# Fitting a minibinder to acyl-CoA dehydrogenase, one step at a time

A methionine near the end of a helix marks this site on acyl-CoA dehydrogenase, with a phenylalanine on one side and a short loop on the other. Our binder is a helical protein of 75 residues. Every structure and change in binding described here is a computed estimate that no experiment has checked.

The target sequence, possibly a single domain: MAPRITTKEKILDVAEGLFAEYGFNDTSLRTITGKANVNLASVNYHFGDKKTLVRAVLDRYLEALMPSINRSLIELNARENYNMDEVFESLRLPLRALNDVRPNGTALFMLLIGRGYTDVQGHLRGFISTRYKEVMNLFMFSIMKANPELTAEQLFWRLHFTLGTCVFTMASSQALTEIAESKFEKEVDVKSVVDLLIPYLSAGMSVK

The starting binder: MKILTEEDFKELYELIKNEKKSAEEILKLLKEFVGDLSDEEVFDYYFYDVMRYIYLNGGDLEYIFELGNEIAKRL

The two are predicted to dock like this:
Amino acid sequence: MAPRITTKEKILDVAEGLFAEYGFNDTSLRTITGKANVNLASVNYHFGDKKTLVRAVLDRYLEALMPSINRSLIELNARENYNMDEVFESLRLPLRALNDVRPNGTALFMLLIGRGYTDVQGHLRGFISTRYKEVMNLFMFSIMKANPELTAEQLFWRLHFTLGTCVFTMASSQALTEIAESKFEKEVDVKSVVDLLIPYLSAGMSVK
Amino acid sequence: MKILTEEDFKELYELIKNEKKSAEEILKLLKEFVGDLSDEEVFDYYFYDVMRYIYLNGGDLEYIFELGNEIAKRL
């Protein structure tokens, strides 16, 4: 009666959990194989090496996220005019929908993205930018149209400020909402952190 | 990386404002201004500023979008 998962999926699930808890550098293939109860030959067969496994773990989220963002941005750009708020609004539902990929998927995805920077996983940036080049180009075009005074250098920094804000707040959303509920004496839905963040990110991208 | 001058941007705009160029033609054209880089590097480092310059000077926005998309598909 338990759902049947493939060996590949089992390896991915175990690797994902270990990468989230310990980071990529401190998680060996041996630790993954031990916890997944598989041999190293099985990991090598499905993924080849650790870098490819890391990419595959992230891509389970990106394969859901990036097409969803792409559809939202295509829809946005069919309109004659829009502003930066509407560009970032196009991200709201795609980001919330990561919770449908895995339980707590939005927070977990952002934690793993943050691990990619703290563990100096430069191959991930190359992988994502190459595989999702069209979506990234559409997003950058949408930002340019909404704020044409924004130079490429400013865009580089503001995109990274955006990413850092998303990583911290979404990966820490449980703790942040608990603090907010205590301090302001009202209920805060953990999943609504994205909703609060969208207008802030838009304002940051629009700063003069 | 080479920083494109206002004169470079003007020249680029004049070359593309009235005639649709293919993805290959645009990448070749950009390399004439910025030098010895791969297609991906030229696109990643310079295309945004070129799009921005064209847009700010009244260029065809739909062409800019289509061009960027076609280049991205080829990379």

The binder's third and fourth helices lie against the target helix carrying Lys133, Phe141 and that methionine, Met144, and the third also meets the loop from Pro148 to Thr151. Each step makes one or more swaps in the template, meaning the best design so far. Swaps always refer to the binder.

## 1. Positions 43, 52 and 68

What does F43Y/R52A/G68R do? Phe43 rests on the target's Lys133 and Asn137, and Gly68's backbone hydrogen-bonds to Asn137. Arg52 lies along Met144 and the loop, hydrogen-bonding to the backbone of Pro148, Glu149 and Leu150.

Predicted affinity falls, and no reliable pose emerges. Alanine cannot make arginine's side-chain bonds, but any of the swaps could be responsible.

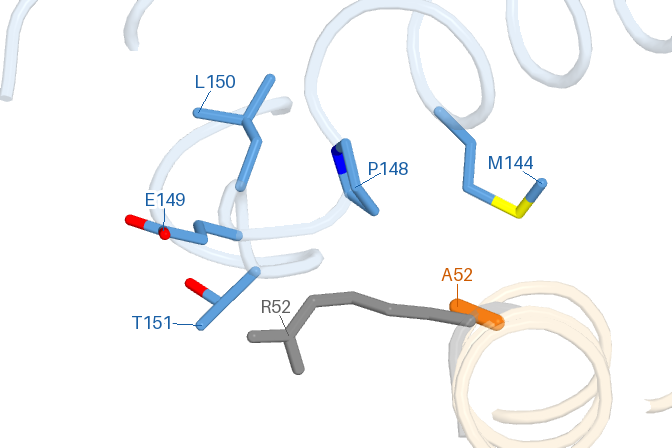
R52A laid onto the template's pose near Met144 and Pro148 to Thr151, with the old side chain gray, the new orange and target residues blue. These views use one predicted model apiece and draw its polar contacts as dashes; only those that persist from model to model count as bonds in the text.

## 2. Positions 43, 47 and 52

How about F43T/F47L/R52Y? This trims Phe43 beside the target's Lys133, alters Phe47, which has no consistent target contact, and offers the loop a ring in place of Arg52.

The variant is a poorer predicted binder, and its placement is uncertain. Tyrosine may lack arginine's flexible reach, though the other swaps cloud that reading.

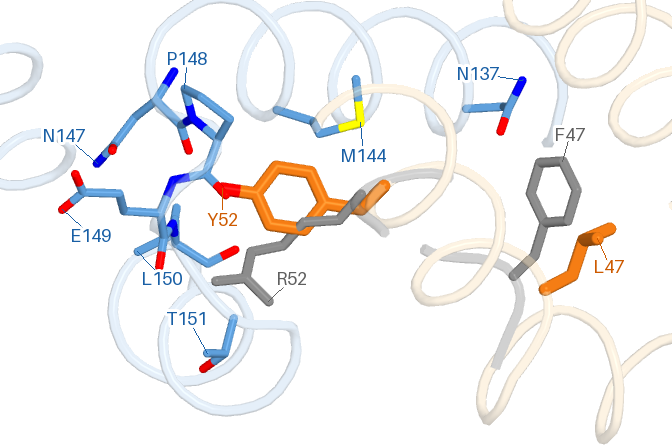
R52Y and F47L laid onto the template's pose near Asn137, Met144 and the target loop.

## 3. Position 52

Can glutamine take over Arg52's bonds to the target loop, as R52Q asks of it?

Predicted affinity drops, with no dependable pose. This lone swap shows that position 52 matters in itself. Glutamine can donate hydrogen bonds, but it is shorter and uncharged, and probably cannot span the same backbone oxygens.

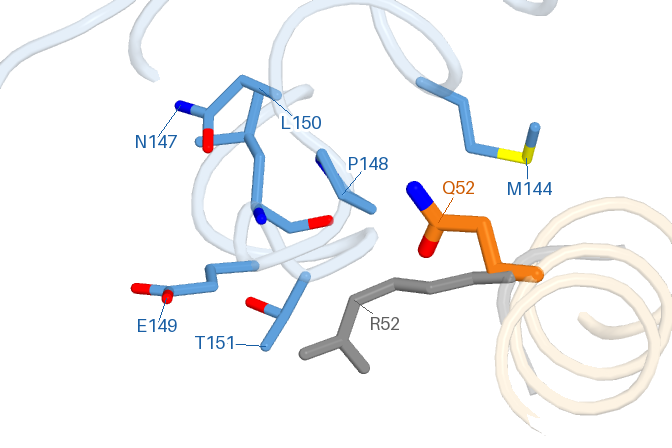
R52Q laid onto the template's pose beside Met144 and Asn147 to Thr151.

## 4. Position 69

Asn69, on the fourth helix, only grazes the target's Glu134 and Asn137. What happens when N69Q lengthens it by one carbon?

The result is a far better predicted binder and becomes the template. Gln69 hydrogen-bonds to Asn137 and to the backbone of Glu134, so the extra length seems to bring the amide within range. Elsewhere, the binder's Glu40 gains packing on Lys133, while Arg52 stops packing on Pro148 but keeps its hydrogen bonds.

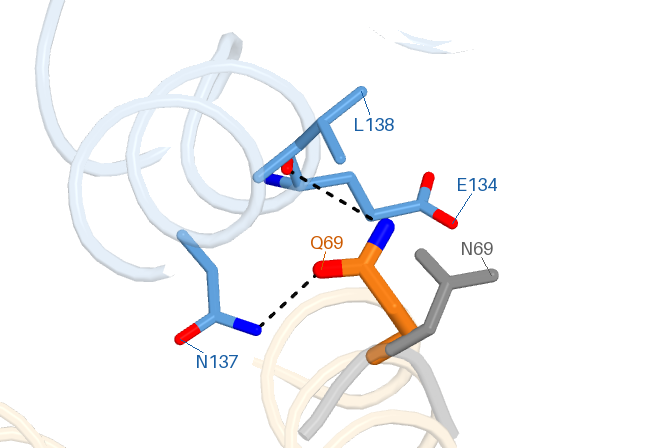
N69Q beside Glu134, Asn137 and Leu138.

## 5. Positions 52, 56 and 65

Where does R52K/L56R/F65L lead? Arg52 grips the target loop, Leu56 leans on Pro148, and Phe65 covers Leu138 and Phe141.

Predicted affinity falls steeply, and the pose is unreliable. Lysine preserves the charge at 52 but lacks arginine's broad fan of hydrogen-bond donors. That is a plausible cause, which this step alone cannot establish.

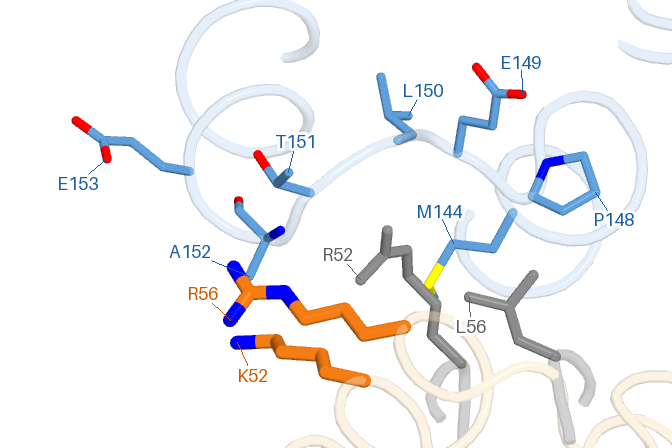
R52K and L56R near Met144 and Pro148 to Glu153.

## 6. Positions 48, 52 and 68

What follows from Y48V/R52T/G68N? Tyr48 nestles among the target's Met140, Met144, Ala152 and Leu155 and hydrogen-bonds to Leu150's backbone. Arg52 binds the same loop, while Gly68 now just brushes Asn137.

This is a much poorer predicted binder, with no settled position. Shortening two long side chains together may leave the area around Met144 underfilled.

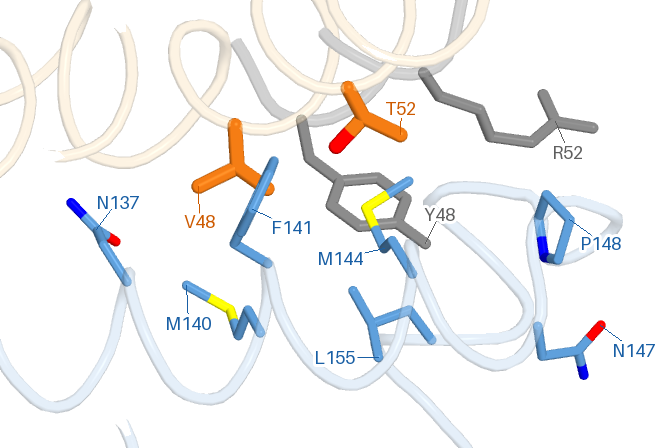
Y48V and R52T near Met140, Phe141, Met144, Pro148 and Leu155.

## 7. Positions 48, 55 and 68

How does Y48P/Y55E/G68A fare? It replaces Tyr48 in its hydrophobic pocket, Tyr55 on the target's Met144 and Pro148, and Gly68 near Asn137.

Predicted affinity falls sharply, leaving no trustworthy pose. Proline within a helix disrupts backbone hydrogen bonding, and glutamate is ill suited to a greasy surface. Either could contribute.

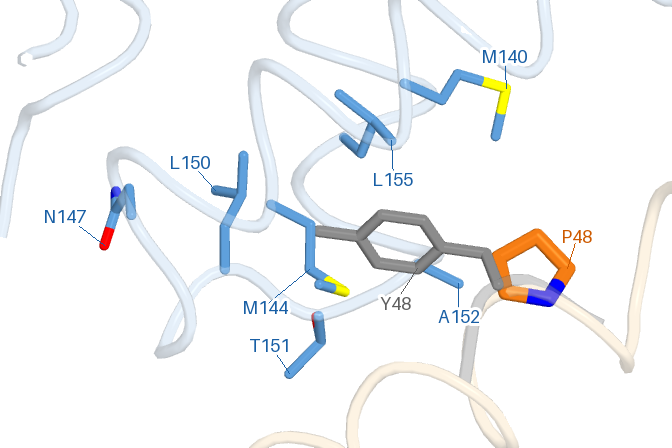
Y48P laid onto the template's pose among Met140, Met144, Leu150, Ala152 and Leu155.

## 8. Positions 56, 61 and 65

And L56R/L61P/F65L? Leu56 touches the target's Pro148, Leu61 packs against Phe141 and Lys145, and Phe65 against Leu138 and Phe141.

Predicted affinity rises greatly, and this becomes the template. Arg56 still packs on Pro148, now hydrogen-bonds to its backbone, and forms a salt bridge with Glu149. Leu65 keeps the old partners and adds Asn77, while Pro61 makes only glancing contact. The binder's Ile64 newly meets Phe141, and Tyr55 meets Lys145.

New polar bonds and repacking may both help, but no swap is tested alone. Since L56R and F65L also appear in step 5, suspicion there shifts toward R52K, although that variant also lacks Pro61.

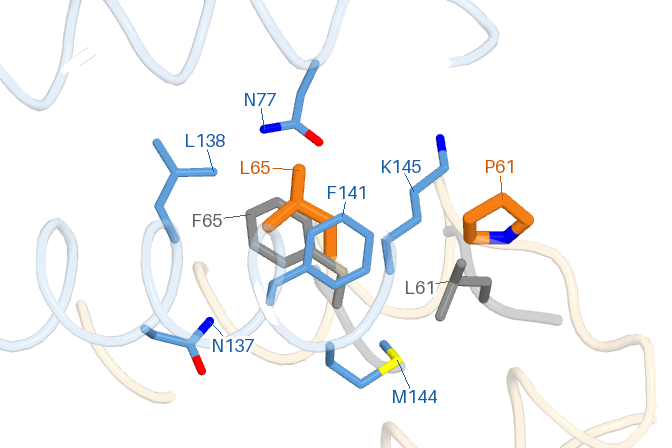
F65L and L61P near Asn77, Leu138, Phe141 and Lys145.

## 9. Positions 48, 52 and 72

What comes of Y48I/R52N/A72D? Tyr48 and Arg52 sit on the target's Met144 and bond to the loop, and Ala72 lies against Lys133 and Glu134.

The design is a far poorer predicted binder that cannot be placed with confidence. Isoleucine has no hydroxyl, asparagine has little reach, and aspartate might repel Glu134. Their effects cannot be separated.

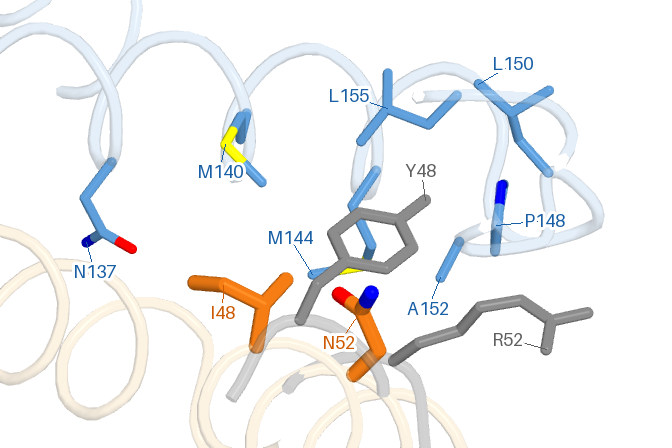
Y48I and R52N laid onto the template's pose near Met140, Met144, Leu150 and Leu155.

## 10. Positions 48, 51 and 69

What does Y48W/M51Q/Q69M change? Tyr48 fills its pocket, Met51 packs on the target's Phe141, and Gln69 hydrogen-bonds to Asn137 and the backbone of Glu134 and, in this template, Leu138.

Predicted affinity falls a long way. Trp48 retains most of the packing but loses Thr151 and the bond to Leu150. Gln51 hardly engages the target, and Met69 touches Glu134 and Leu138 without hydrogen bonds. Packing alone apparently does not make up for the combined losses.

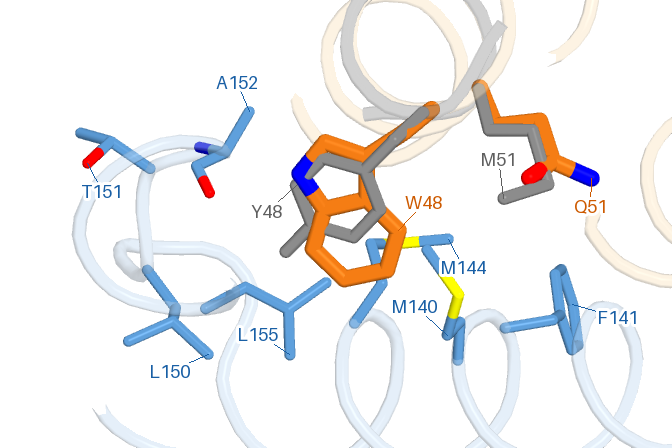
Y48W and M51Q near Met140, Phe141, Met144, Leu150 and Leu155.

## 11. Position 52

Is a small hydrophobic residue enough where Arg52 meets the target's Met144 and loop? R52V poses that question.

It gives a poorer predicted binder. Val52 still touches Met144, but its loop contacts are gone, and Gln69 no longer packs on Glu134. Much of arginine's value therefore seems to lie in reaching the loop.

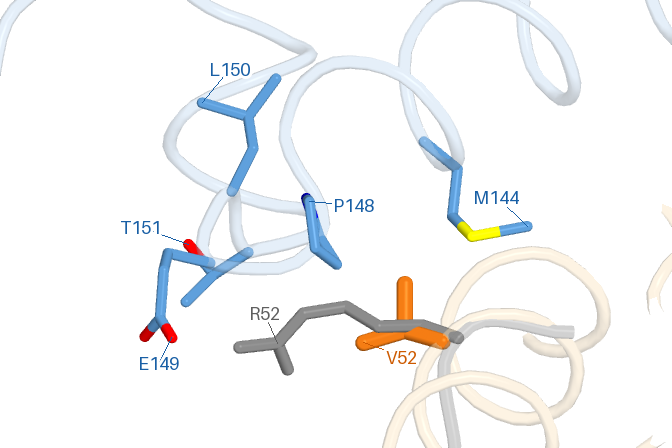
R52V beside Met144 and Pro148 to Thr151.

## 12. Position 40

Glu40 hydrogen-bonds to the target's Thr130 and forms a salt bridge with Lys133. Does reversing its charge with E40R matter?

Predicted affinity declines. Arg40 keeps a hydrogen bond to Thr130 and packs against it, but brings positive charge close to Lys133. Trading attraction for repulsion is the likely cost.

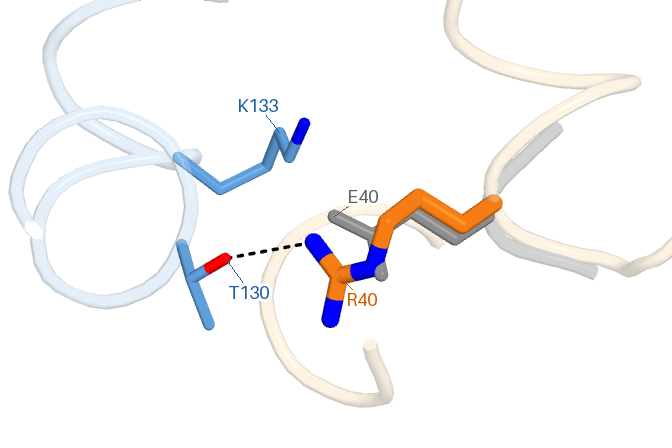
E40R beside Thr130 and Lys133.

## 13. Positions 65, 69 and 73

How does the fourth helix take L65V/Q69F/K73N? Leu65 contacts the target's Asn77, Leu138 and Phe141, Gln69 bonds to the target helix, and Lys73 rests on Glu134.

Predicted affinity is much lower, and the pose is in doubt. Phenylalanine cannot reproduce the amide's hydrogen bonds, and the shorter residues on either side may lose packing.

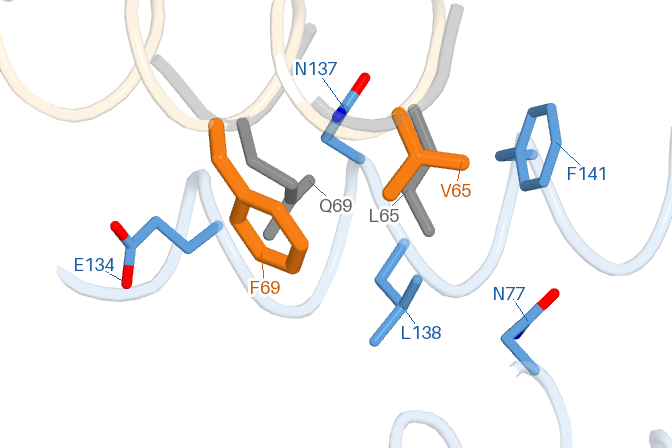
Q69F and L65V near Asn77, Glu134, Asn137, Leu138 and Phe141.

## 14. Positions 65, 69 and 73

What if the same positions become L65A/Q69R/K73R? This shrinks the leucine on the target's Leu138 and Phe141 and puts arginines at both contacts with Glu134.

The variant is a far poorer predicted binder. Arg73 gains a salt bridge to Glu134, but Ala65 keeps only Phe141 and Arg69 scarcely reaches its neighbors. The new charge pair seems to be outweighed by lost packing and hydrogen bonds.

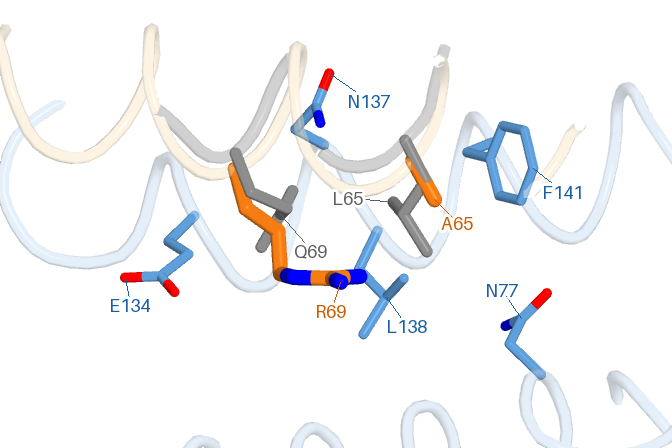
Q69R and L65A near Asn77, Glu134, Asn137, Leu138 and Phe141.

## 15. Position 52

How does the target loop respond when R52E puts an acid in place of Arg52 and its backbone bonds?

Predicted affinity plunges, and no credible pose remains. A charged glutamate cannot donate hydrogen bonds to backbone oxygens, and may also be repelled by the target's Glu149.

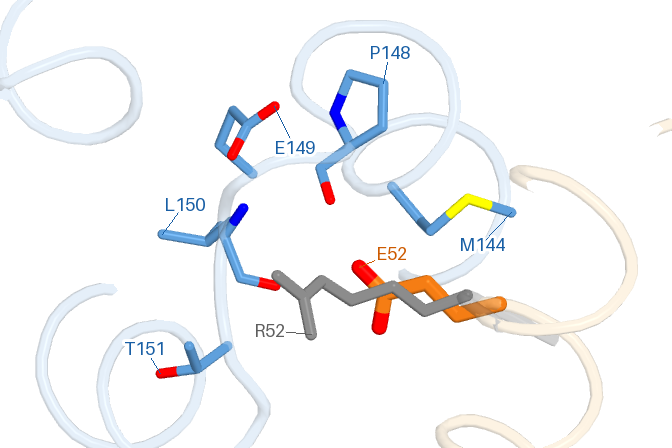
R52E laid onto the template's pose beside Met144 and Pro148 to Thr151.

## 16. Positions 55, 69 and 72

What is the effect of Y55F/Q69E/A72L? Tyr55 packs on the target's Met144, Lys145 and Pro148, Gln69 bonds around Glu134 and Asn137, and Ala72 sits against Lys133 and Glu134.

This is a much poorer predicted binder, without a dependable pose. Glutamate matches glutamine's shape but loses its donor group and brings negative charge near Glu134. The missing hydroxyl at 55 or added bulk at 72 could also count.

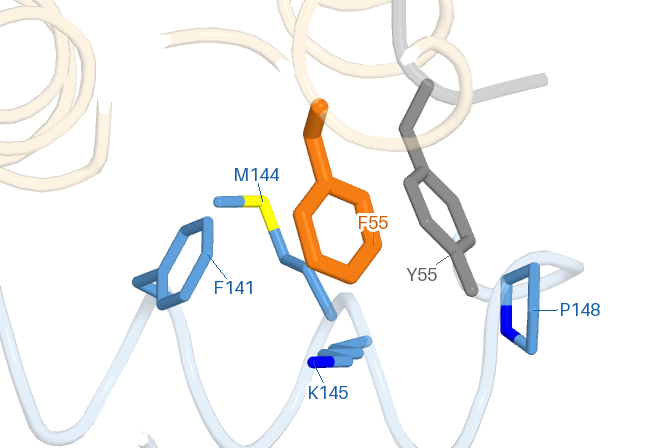
Y55F near Phe141, Met144, Lys145 and Pro148.

## 17. Position 48

What does Y48V do alone, in the pocket where Tyr48 packs from the target's Met140 to Leu155 and bonds to Leu150?

Predicted affinity falls heavily, and the placement becomes unreliable. Valine is hydrophobic but probably too short to fill the space, and it has no hydroxyl. This swap could by itself account for much of step 6.

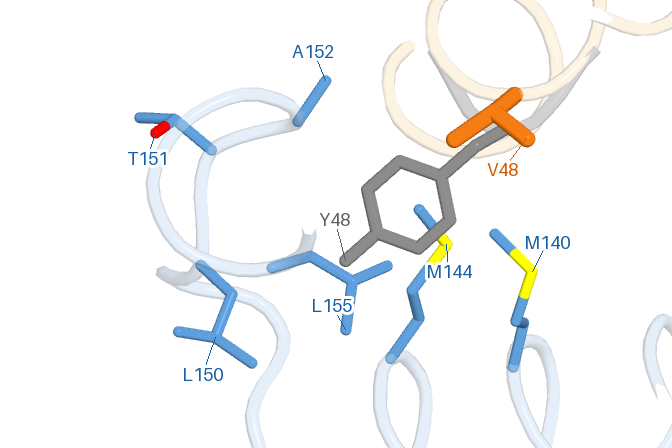
Y48V among Met140, Met144, Leu150, Thr151, Ala152 and Leu155.

## 18. Positions 51, 61 and 75

Where does M51F/P61N/L75Q leave the design? Met51 packs on the target's Phe141, Pro61 skims Phe141 and Lys145, and the terminal Leu75 rests on Lys133.

It is a far poorer predicted binder, with an uncertain pose. These modest original contacts do not readily explain so large a drop.

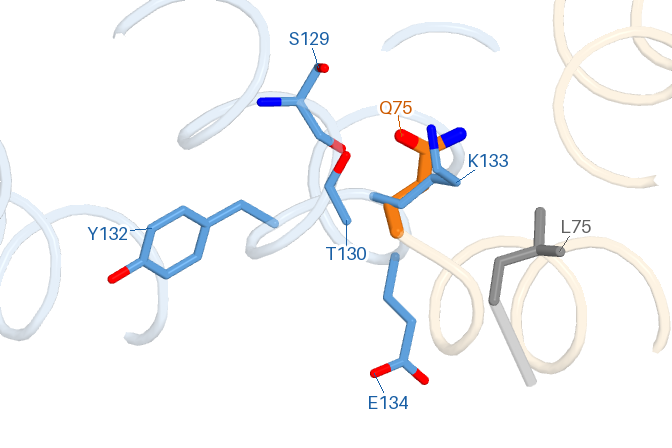
L75Q laid onto the template's pose near Thr130, Tyr132, Lys133 and Glu134.

## What this target wants

The best design comes from step 8 and carries L56R/L61P/F65L/N69Q. It is a far better predicted binder than the start, with a confidently modeled interface.

Its sequence: MKILTEEDFKELYELIKNEKKSAEEILKLLKEFVGDLSDEEVFDYYFYDVMRYIYRNGGDPEYILELGQEIAKRL

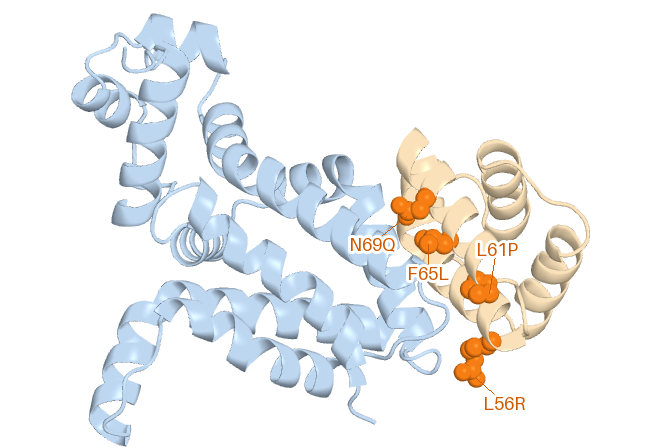
The final complex, with the target pale blue, the binder pale orange and side chains that differ from the start as orange spheres.

Single swaps give the firmest lessons. The predictions favor tyrosine at binder position 48, filling the pocket by the target's Met140 and Met144 while bonding to Leu150, and arginine at 52, reaching the loop backbone. They prefer glutamine to asparagine at 69, where it reaches Glu134 and Asn137, and glutamate to arginine at 40, opposite Lys133.

Support is less direct for Arg56 beside the target's Glu149, Pro61 at the rim and Leu65 on Leu138 and Phe141, since they arrive together. The binder's Met51, Tyr55 and Ile64 complete the packing around Phe141 and Met144, while Phe43 and Asp44 meet Lys133.

The predictions argue against shrinking 48, replacing Arg52 or putting positive charge at 40. More tentatively, they discourage small residues at 65 and giving up the amide at 69. Overall, they favor close hydrophobic packing around Met144, framed by hydrogen-bond donors long enough to reach the target's backbone.